Side-chain swaps in a minibinder against a thioredoxin-like protein

The target was a thioredoxin-like fold domain-containing protein from a Clostridia bacterium.

Target sequence: MTKKVLIEMFTLDSAGCAPCTYAKEAVENARDEIDGEIEIVEHKIKDKAAVKLMRERGVSKIPTICINGDIVYESIIPPEDELIAEIKKRLEA

Starting binder sequence: NNESRMRQARVRRIMADAYREAERIRSRRDLIELFDRGMDEILAIMGDDKGAQMLLLEFIKYFIKRLAKL

The predicted pose of the binder on its target:
Amino acid sequence: MTKKVLIEMFTLDSAGCAPCTYAKEAVENARDEIDGEIEIVEHKIKDKAAVKLMRERGVSKIPTICINGDIVYESIIPPEDELIAEIKKRLEA
Amino acid sequence: NNESRMRQARVRRIMADAYREAERIRSRRDLIELFDRGMDEILAIMGDDKGAQMLLLEFIKYFIKRLAKL
Repeated sequence: MTKKVLIEMFTLDSAGCAPCTYAKEAVENARDEIDGEIEIVEHKIKDKAAVKLMRERGVSKIPTICINGDIVYESIIPPEDELIAEIKKRLEA
Repeated sequence: NNESRMRQARVRRIMADAYREAERIRSRRDLIELFDRGMDEILAIMGDDKGAQMLLLEFIKYFIKRLAKL
């Protein structure tokens, strides 16, 4: 069974949110550096489905990065090396 | 611009009305319904307006915090 990592970002429209753009770039760059099955999904808050997920998970900050359903970074853009380590940890778990 | 300023004023009125109603609500279900209704109203007029999207975020933060306190 191949380990898989799901990364979910909760964002405003990227064009209107510089921190959201940086978070998206950080997640994409980290994926590009890692061998493994990594899926990235962006949940934009103008989509009510995204807001429902925010409510269910207790996400109250933008941008927020969830990894395998866990809130890992709230209103913070992690250094790329830290994000890579968090992803690799879950791929190896 | 004036369209953006007017749109944001409309969003703020929706938020204020919802916040006033939220003060009288003690049920999680009723608070979720109010939140959902306010979301519909904001989304209907928000478009791609950057300022209105920031107000939407403020609105979401308010209700998530309120739900956490119940």

All structures and binding effects described here were inferred by computation, and none was observed experimentally.

Trial 1. Ala44Lys + Ile45Val left predicted binding essentially unchanged. Both binder positions lay in helix 2, and neither made lasting contact with the target before or after the swaps. The added charge and the smaller branched side chain apparently had nothing to act on. The starting design remained the parent, the best design so far and the basis for the next trial.

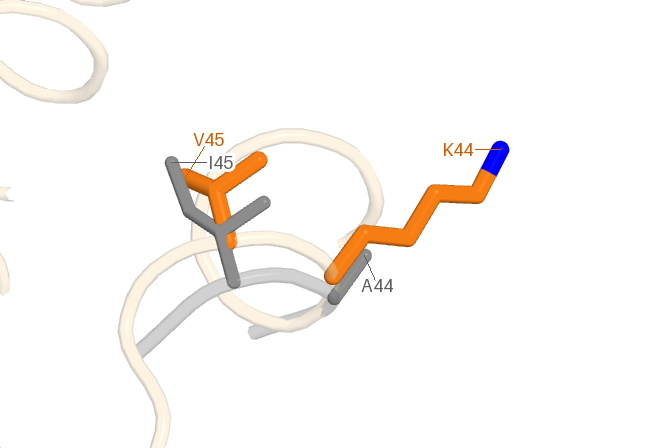
Ala44Lys + Ile45Val, with no target residue near enough to draw; close-ups show old side chains in gray, new ones in orange and target residues in blue. The close-ups each come from a single predicted structure, whose polar contacts are dashed; a bond that most other predictions lack is treated as absent in the text.

Trial 2. Ile32Trp was predicted to weaken binding. In the parent, this helix 2 isoleucine rested against target Arg55. Tryptophan can stack against arginine, but the variant could not be placed reliably on the target, so its contacts were unknown. The large, rigid ring may have been too bulky for the site, and Ile32 was kept.

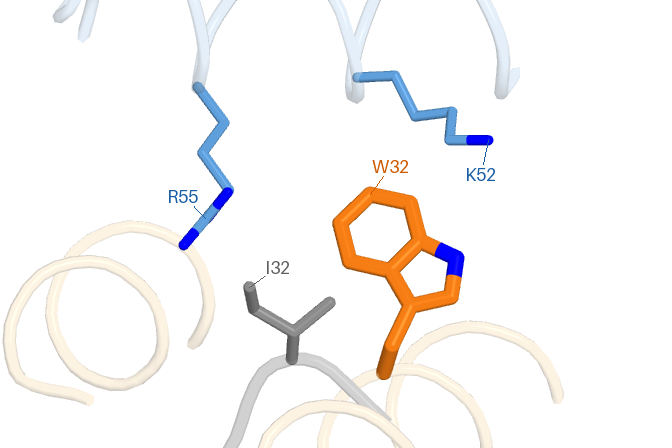
Ile32Trp shown with target Lys52 and Arg55.

Trial 3. With Leu57Val, predicted binding was reduced. Leu57, in binder helix 3, had lain against target Ile45 and Ile62, a natural pairing of hydrophobic side chains. No dependable bound arrangement emerged for the variant. Valine is shorter and branches nearer the backbone, so it plausibly could not reach the isoleucines as well. The swap was dropped.

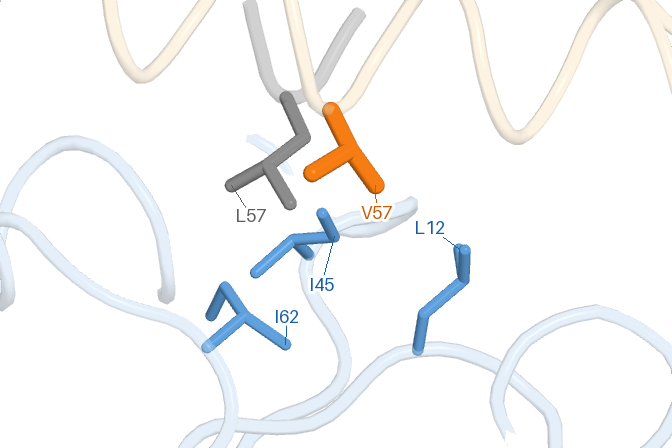
Leu57Val shown with target Leu12, Ile45 and Ile62.

Trial 4. Leu43Ile was predicted to diminish binding. The parent's leucine, in helix 2, sat against target Lys46 and Lys48, whose long hydrocarbon stems can serve as a nonpolar surface. The variant's position on the target was uncertain. Because isoleucine matches leucine in size and is similarly hydrophobic, the loss pointed to shape or to its lower preference for helices. Leu43 stayed.

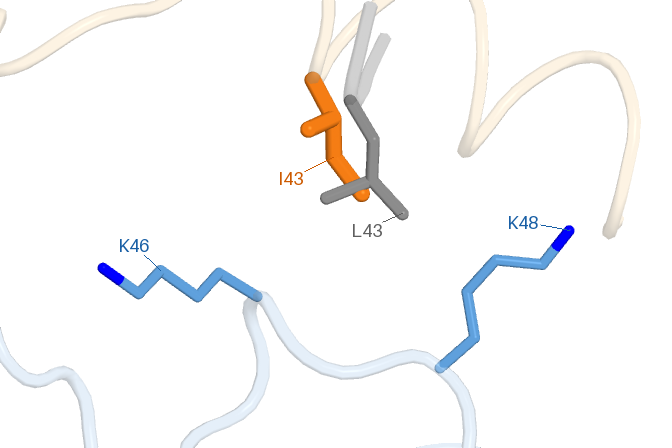
Leu43Ile shown with target Lys46 and Lys48.

Trial 5. Asp36Glu reduced predicted binding. Asp36, in binder helix 2, had formed a salt bridge with target Lys48, whereas the glutamate variant yielded no trustworthy model of the complex. The swap preserved the charge and added one methylene group, which suggested that a short side chain suited this position. It was not adopted.

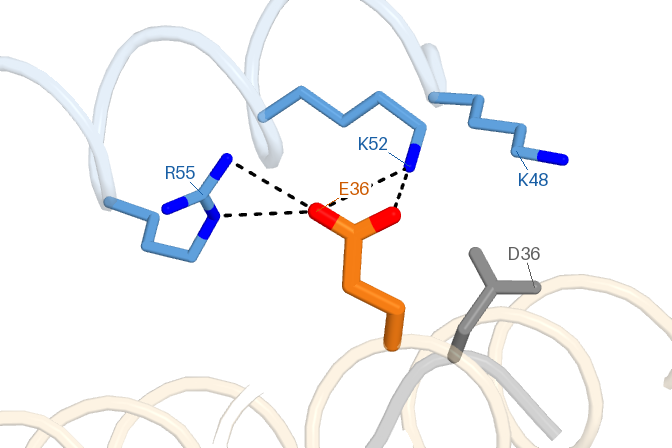
Asp36Glu shown with target Lys48, Lys52 and Arg55.

Trial 6. Lys50Ile was predicted to strengthen binding. At this helix 3 position, the old lysine and the new isoleucine both touched target Gly16, so the contacts alone did not explain the gain. Glycine offers no side chain to pair with a charge, and a compact nonpolar neighbor may have suited it better. The variant became the parent.

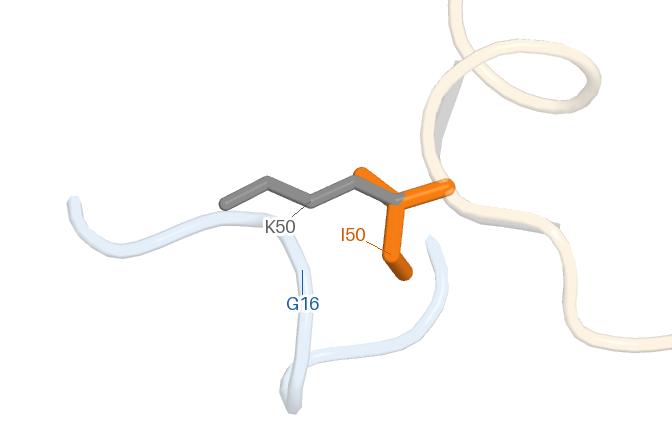
Lys50Ile shown with target Gly16.

Trial 7. Ile32Glu was predicted to weaken binding. Although glutamate could in principle pair with target Arg55, it only grazed the residue against which the isoleucine had rested. Binder Gln53 also lost a hydrogen bond to the backbone of target Asp13. In this parent, the swap seemed to give up a nonpolar contact without earning a salt bridge, and it was set aside.

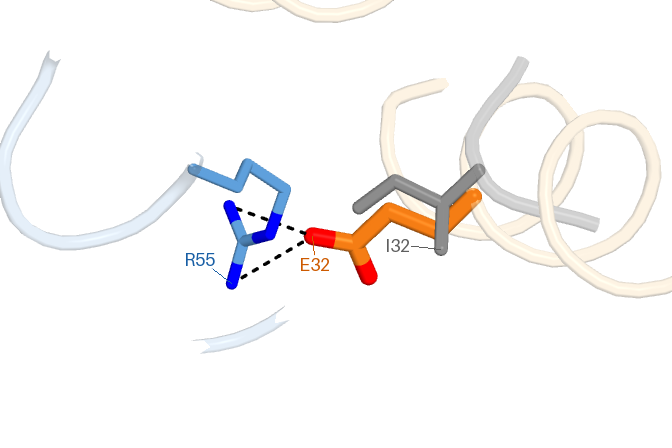
Ile32Glu shown with target Arg55.

Trial 8. Ala9Ser made no appreciable difference to predicted binding. Neither side chain at this helix 1 position engaged the target. Binder Ile50 picked up a contact with target Ala15, but without evident benefit, and the parent was retained.

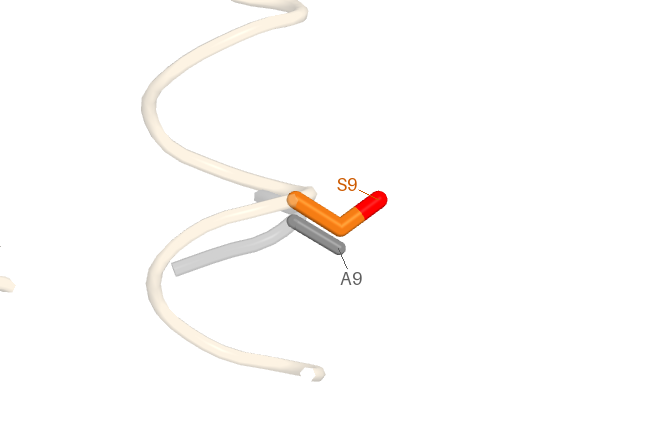
Ala9Ser, with no target residue near enough to draw.

Trial 9. Asp36Gln was predicted to diminish binding greatly. Glutamine could not reproduce the aspartate's salt bridge with target Lys48, and no reliable placement of the variant was found. Glutamate had added length in trial 5, while glutamine added length and removed the charge. The two results suggested that both properties mattered at this stage, and Asp36 was kept.

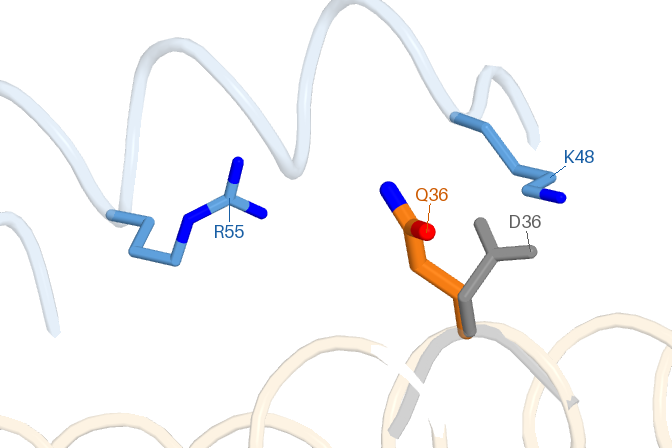
Asp36Gln, with the variant overlaid on the parent's pose, shown with target Lys48 and Arg55.

Trial 10. With Ile32Glu + Lys61Leu, predicted binding was improved. This time Glu32 formed a salt bridge with target Arg55, while Leu61, in helix 3, touched target Ser60 as the lysine had. Binder Met39 took up contact with target Lys48 and binder Leu43 lost it, and binder Arg28 came close to the like-charged target Arg55.

Since Ile32Glu alone had been unfavorable in the same parent, Lys61Leu evidently made the difference, perhaps by seating the binder so that the salt bridge could form. It was not tested alone, however, so the value of Glu32 remained unclear. Both swaps were carried forward.

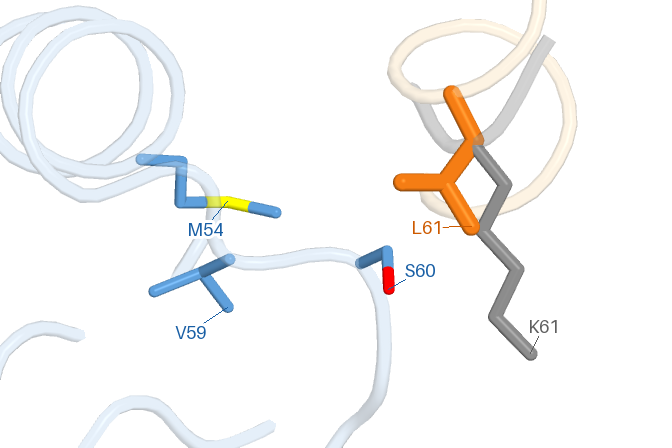
Lys61Leu shown with target Met54, Val59 and Ser60.

Trial 11. Met39Ala was predicted to boost binding. The methionine in helix 2 had contacted target Lys48 and Val51, whereas alanine reached only Lys48. Its neighbors gained, with binder Leu43 now meeting target Lys48 and Val51, and binder Phe35 meeting target Arg55. Binder Arg28 also no longer lay near that arginine.

Removing bulk probably let the helix settle more favorably. The gain came even though binder Asp36 lost its salt bridge with target Lys48 and binder Gln53 lost touch with target Asp13, so that bridge was not indispensable in every setting. This variant became the parent.

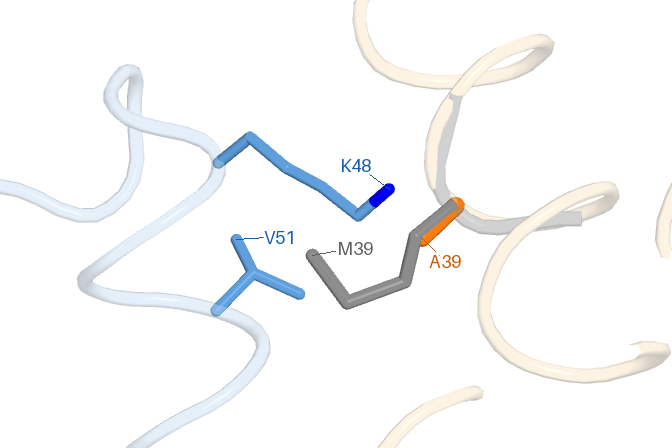
Met39Ala, with the old binder overlaid on the new pose, shown with target Lys48 and Val51.

Trial 12. Glu32Asn + Ala39Val reduced predicted binding. The shorter, neutral Asn32 lost the salt bridge with target Arg55 and scarcely reached it, and Val39 contacted target Val51 instead of Lys48. Binder Leu43 parted from target Val51, and binder Ile60 from target Arg55. A new salt bridge between binder Asp36 and that arginine did not compensate, nor did contacts of binder Ile50 with target Asp13 and Ala15. Either the lost charge or the added bulk could have been responsible, and neither swap was kept.

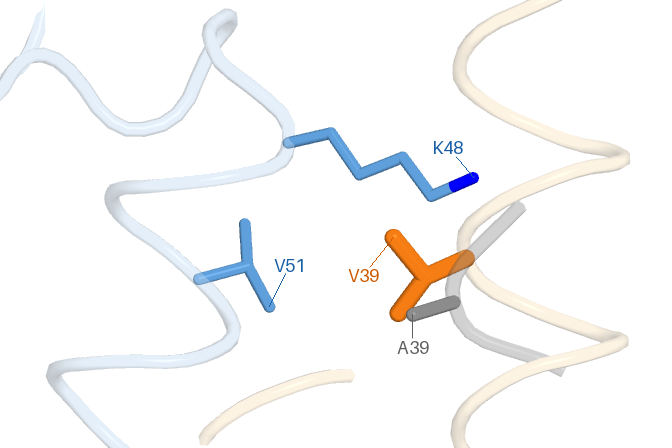
Ala39Val shown with target Lys48 and Val51.

Trial 13. After Arg7Ile + Ala9Ser, predicted binding was about the same. Both positions belonged to binder helix 1 and made no persistent target contact in either design. Even removing a positive charge there had no evident effect, and the parent stood.

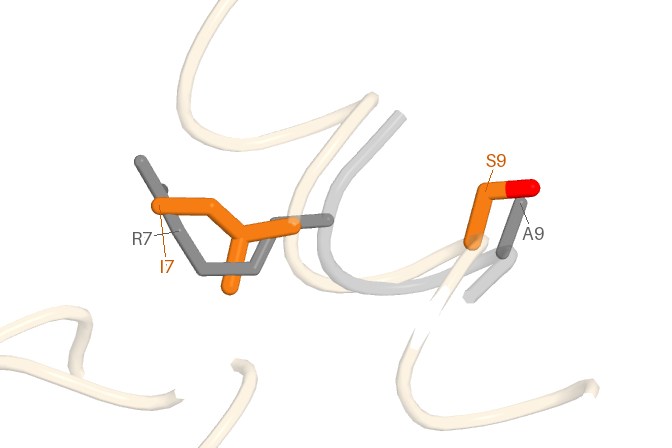
Arg7Ile + Ala9Ser, with no target residue near enough to draw.

Trial 14. Ala9Ser alone left predicted binding unchanged. As in trial 8, neither the alanine nor the serine engaged the target, so the added hydroxyl had no partner across the interface. The swap was not retained.

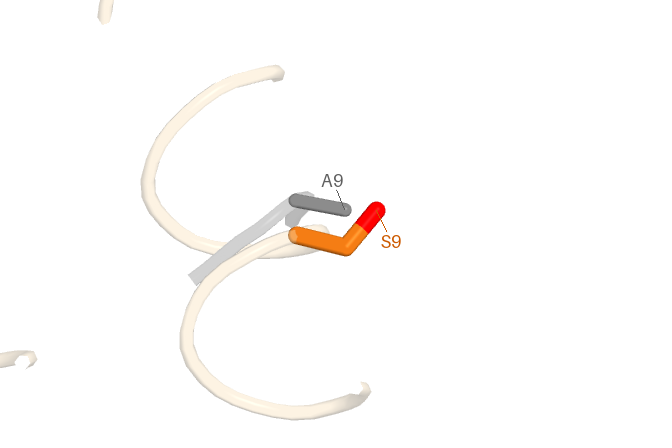
Ala9Ser in the current parent, with no target residue near enough to draw.

Trial 15. Asp48Asn + Gln53Asp was predicted to weaken binding severely. Asp48, in the binder loop between helices 2 and 3, had formed a salt bridge with target Lys46 while lying near the like-charged target Asp13. Asparagine made no stable contact. In helix 3, Gln53 had rested against target Leu12 and Ile45, but Asp53 instead hydrogen-bonded to target Ser14 and took over the bridge to Lys46.

Binder Leu56 and Leu57 both lost target Ile45, and binder Leu43 lost target Val51. Despite fresh contacts with target Leu12, Ala15 and Gly16, the new arrangement appeared a poor exchange for that hydrophobic packing. The effects of the two swaps could not be separated, and both were discarded.

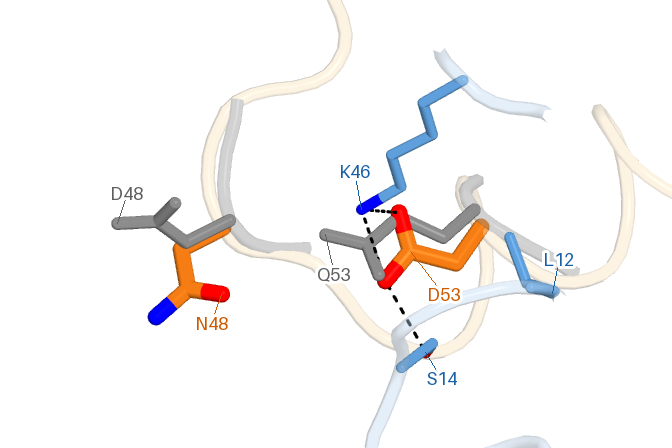
Asp48Asn + Gln53Asp, with the old binder overlaid on the new pose, shown with target Leu12, Ser14 and Lys46.

Trial 16. With Gln53Glu, predicted binding was sharply reduced. Glutamate kept the contacts with target Leu12 and Ile45, reached target Lys46 and hydrogen-bonded to the backbone of target Asp13, but it also brought its charge close to that aspartate's. Binder Leu43 lost target Lys48 and Val51, and binder Ile60 moved from target Arg55 to Ile45.

Glutamine and glutamate are nearly identical in shape, so charge was the likely cause. An acid beside nonpolar residues and another acid would be costly, which could also have contributed in trial 15. Gln53 was kept.

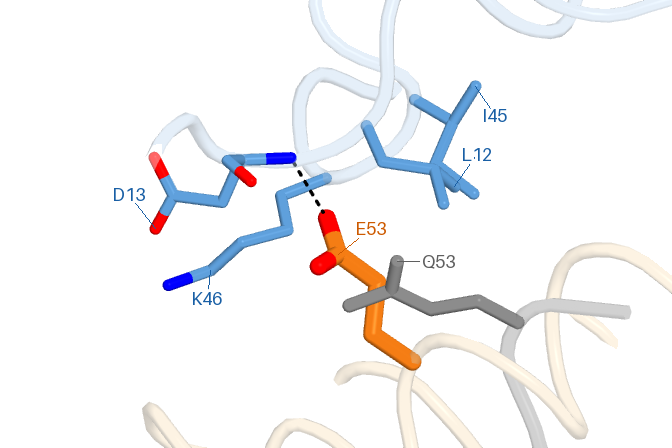
Gln53Glu shown with target Leu12, Asp13, Ile45 and Lys46.

Trial 17. Leu56Asn was predicted to diminish binding substantially. Leu56, in binder helix 3, had lain against target Ile45, which the polar asparagine only brushed. Binder Gln53 lost Ile45 as well, and binder Leu43 lost target Val51. Binder Ile60 again shifted from target Arg55 to Ile45, and binder Ile64 reached target Met54. These changes suggested that the leucine both covered a hydrophobic patch and held its neighbors in place. The parent was retained.

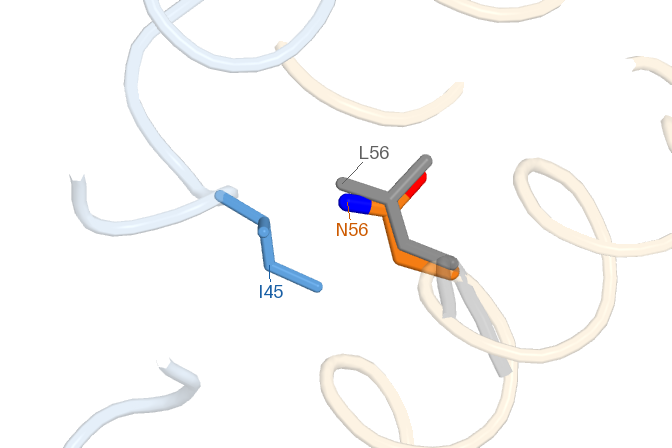
Leu56Asn, with the old binder overlaid on the new pose, shown with target Ile45.

Trial 18. Arg7Ile had no discernible effect on predicted binding. In agreement with trial 13, neither residue at this helix 1 position held a contact with the target, and the swap was not carried forward.

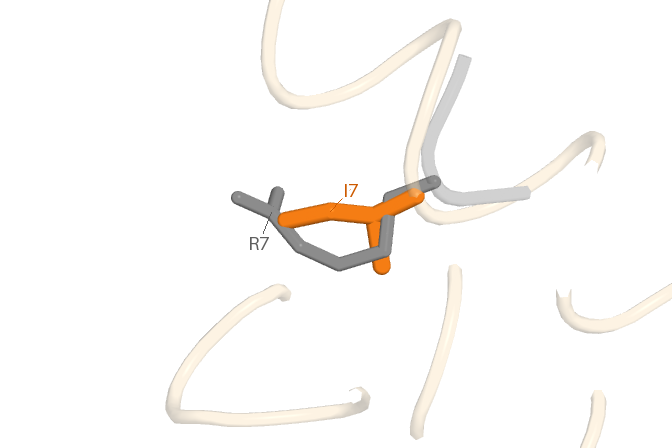
Arg7Ile, with no target residue near enough to draw.

The best design overall came from trial 11 and carried Ile32Glu + Met39Ala + Lys50Ile + Lys61Leu. Its interface was modelled with confidence, and its predicted binding was greatly improved over that of the starting design.

Final binder sequence: NNESRMRQARVRRIMADAYREAERIRSRRDLEELFDRGADEILAIMGDDIGAQMLLLEFILYFIKRLAKL

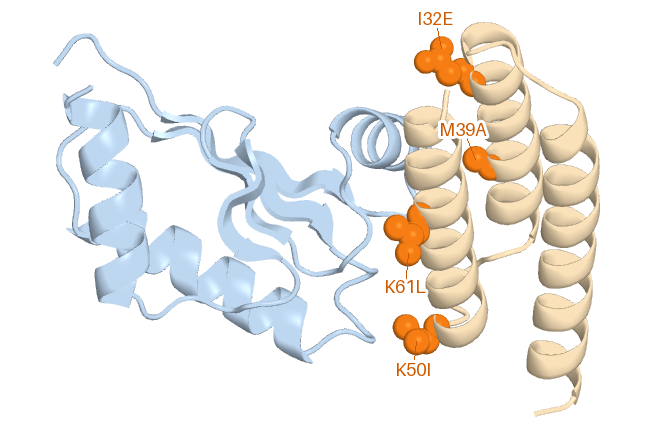
The whole final complex, with the target in pale blue, the binder in pale orange and side chains that differ from the start as orange spheres.

The predictions favored an interface carried by binder helices 2 and 3, with a hydrophobic center. Target Ile45 was best covered by binder Leu56, Leu57 and a neutral Gln53, with Leu57 also reaching target Ile62. Binder Leu43 suited target Lys46, Lys48 and Val51, and a small alanine at binder position 39 seemed to give it room. Binder Phe35, Ile60, Ile64 and Leu67, none of them varied, extended the nonpolar surface along the target from Val51 to Gly58. Isoleucine was preferred to lysine at binder position 50, although it held no steady contact in the final model, and leucine appeared preferable at position 61.

Acidic side chains fitted where they faced the target's basic residues. Binder Glu32 paired with target Arg55, though it was favored only alongside Leu61, while binder Asp40 paired with target Lys48 and binder Asp48 with target Lys46. Binder position 36 favored the short aspartate, even though its final link to target Lys48 was a backbone hydrogen bond.

At the binder's interface positions, the predictions argued against an acid at 53, a small polar residue at 56, beta-branched replacements for the leucines at 43 and 57, longer side chains at 36, and bulky ones at 32 and 39. The swaps tried at binder positions 7, 9, 44 and 45, which did not engage the target, offered no predicted advantage.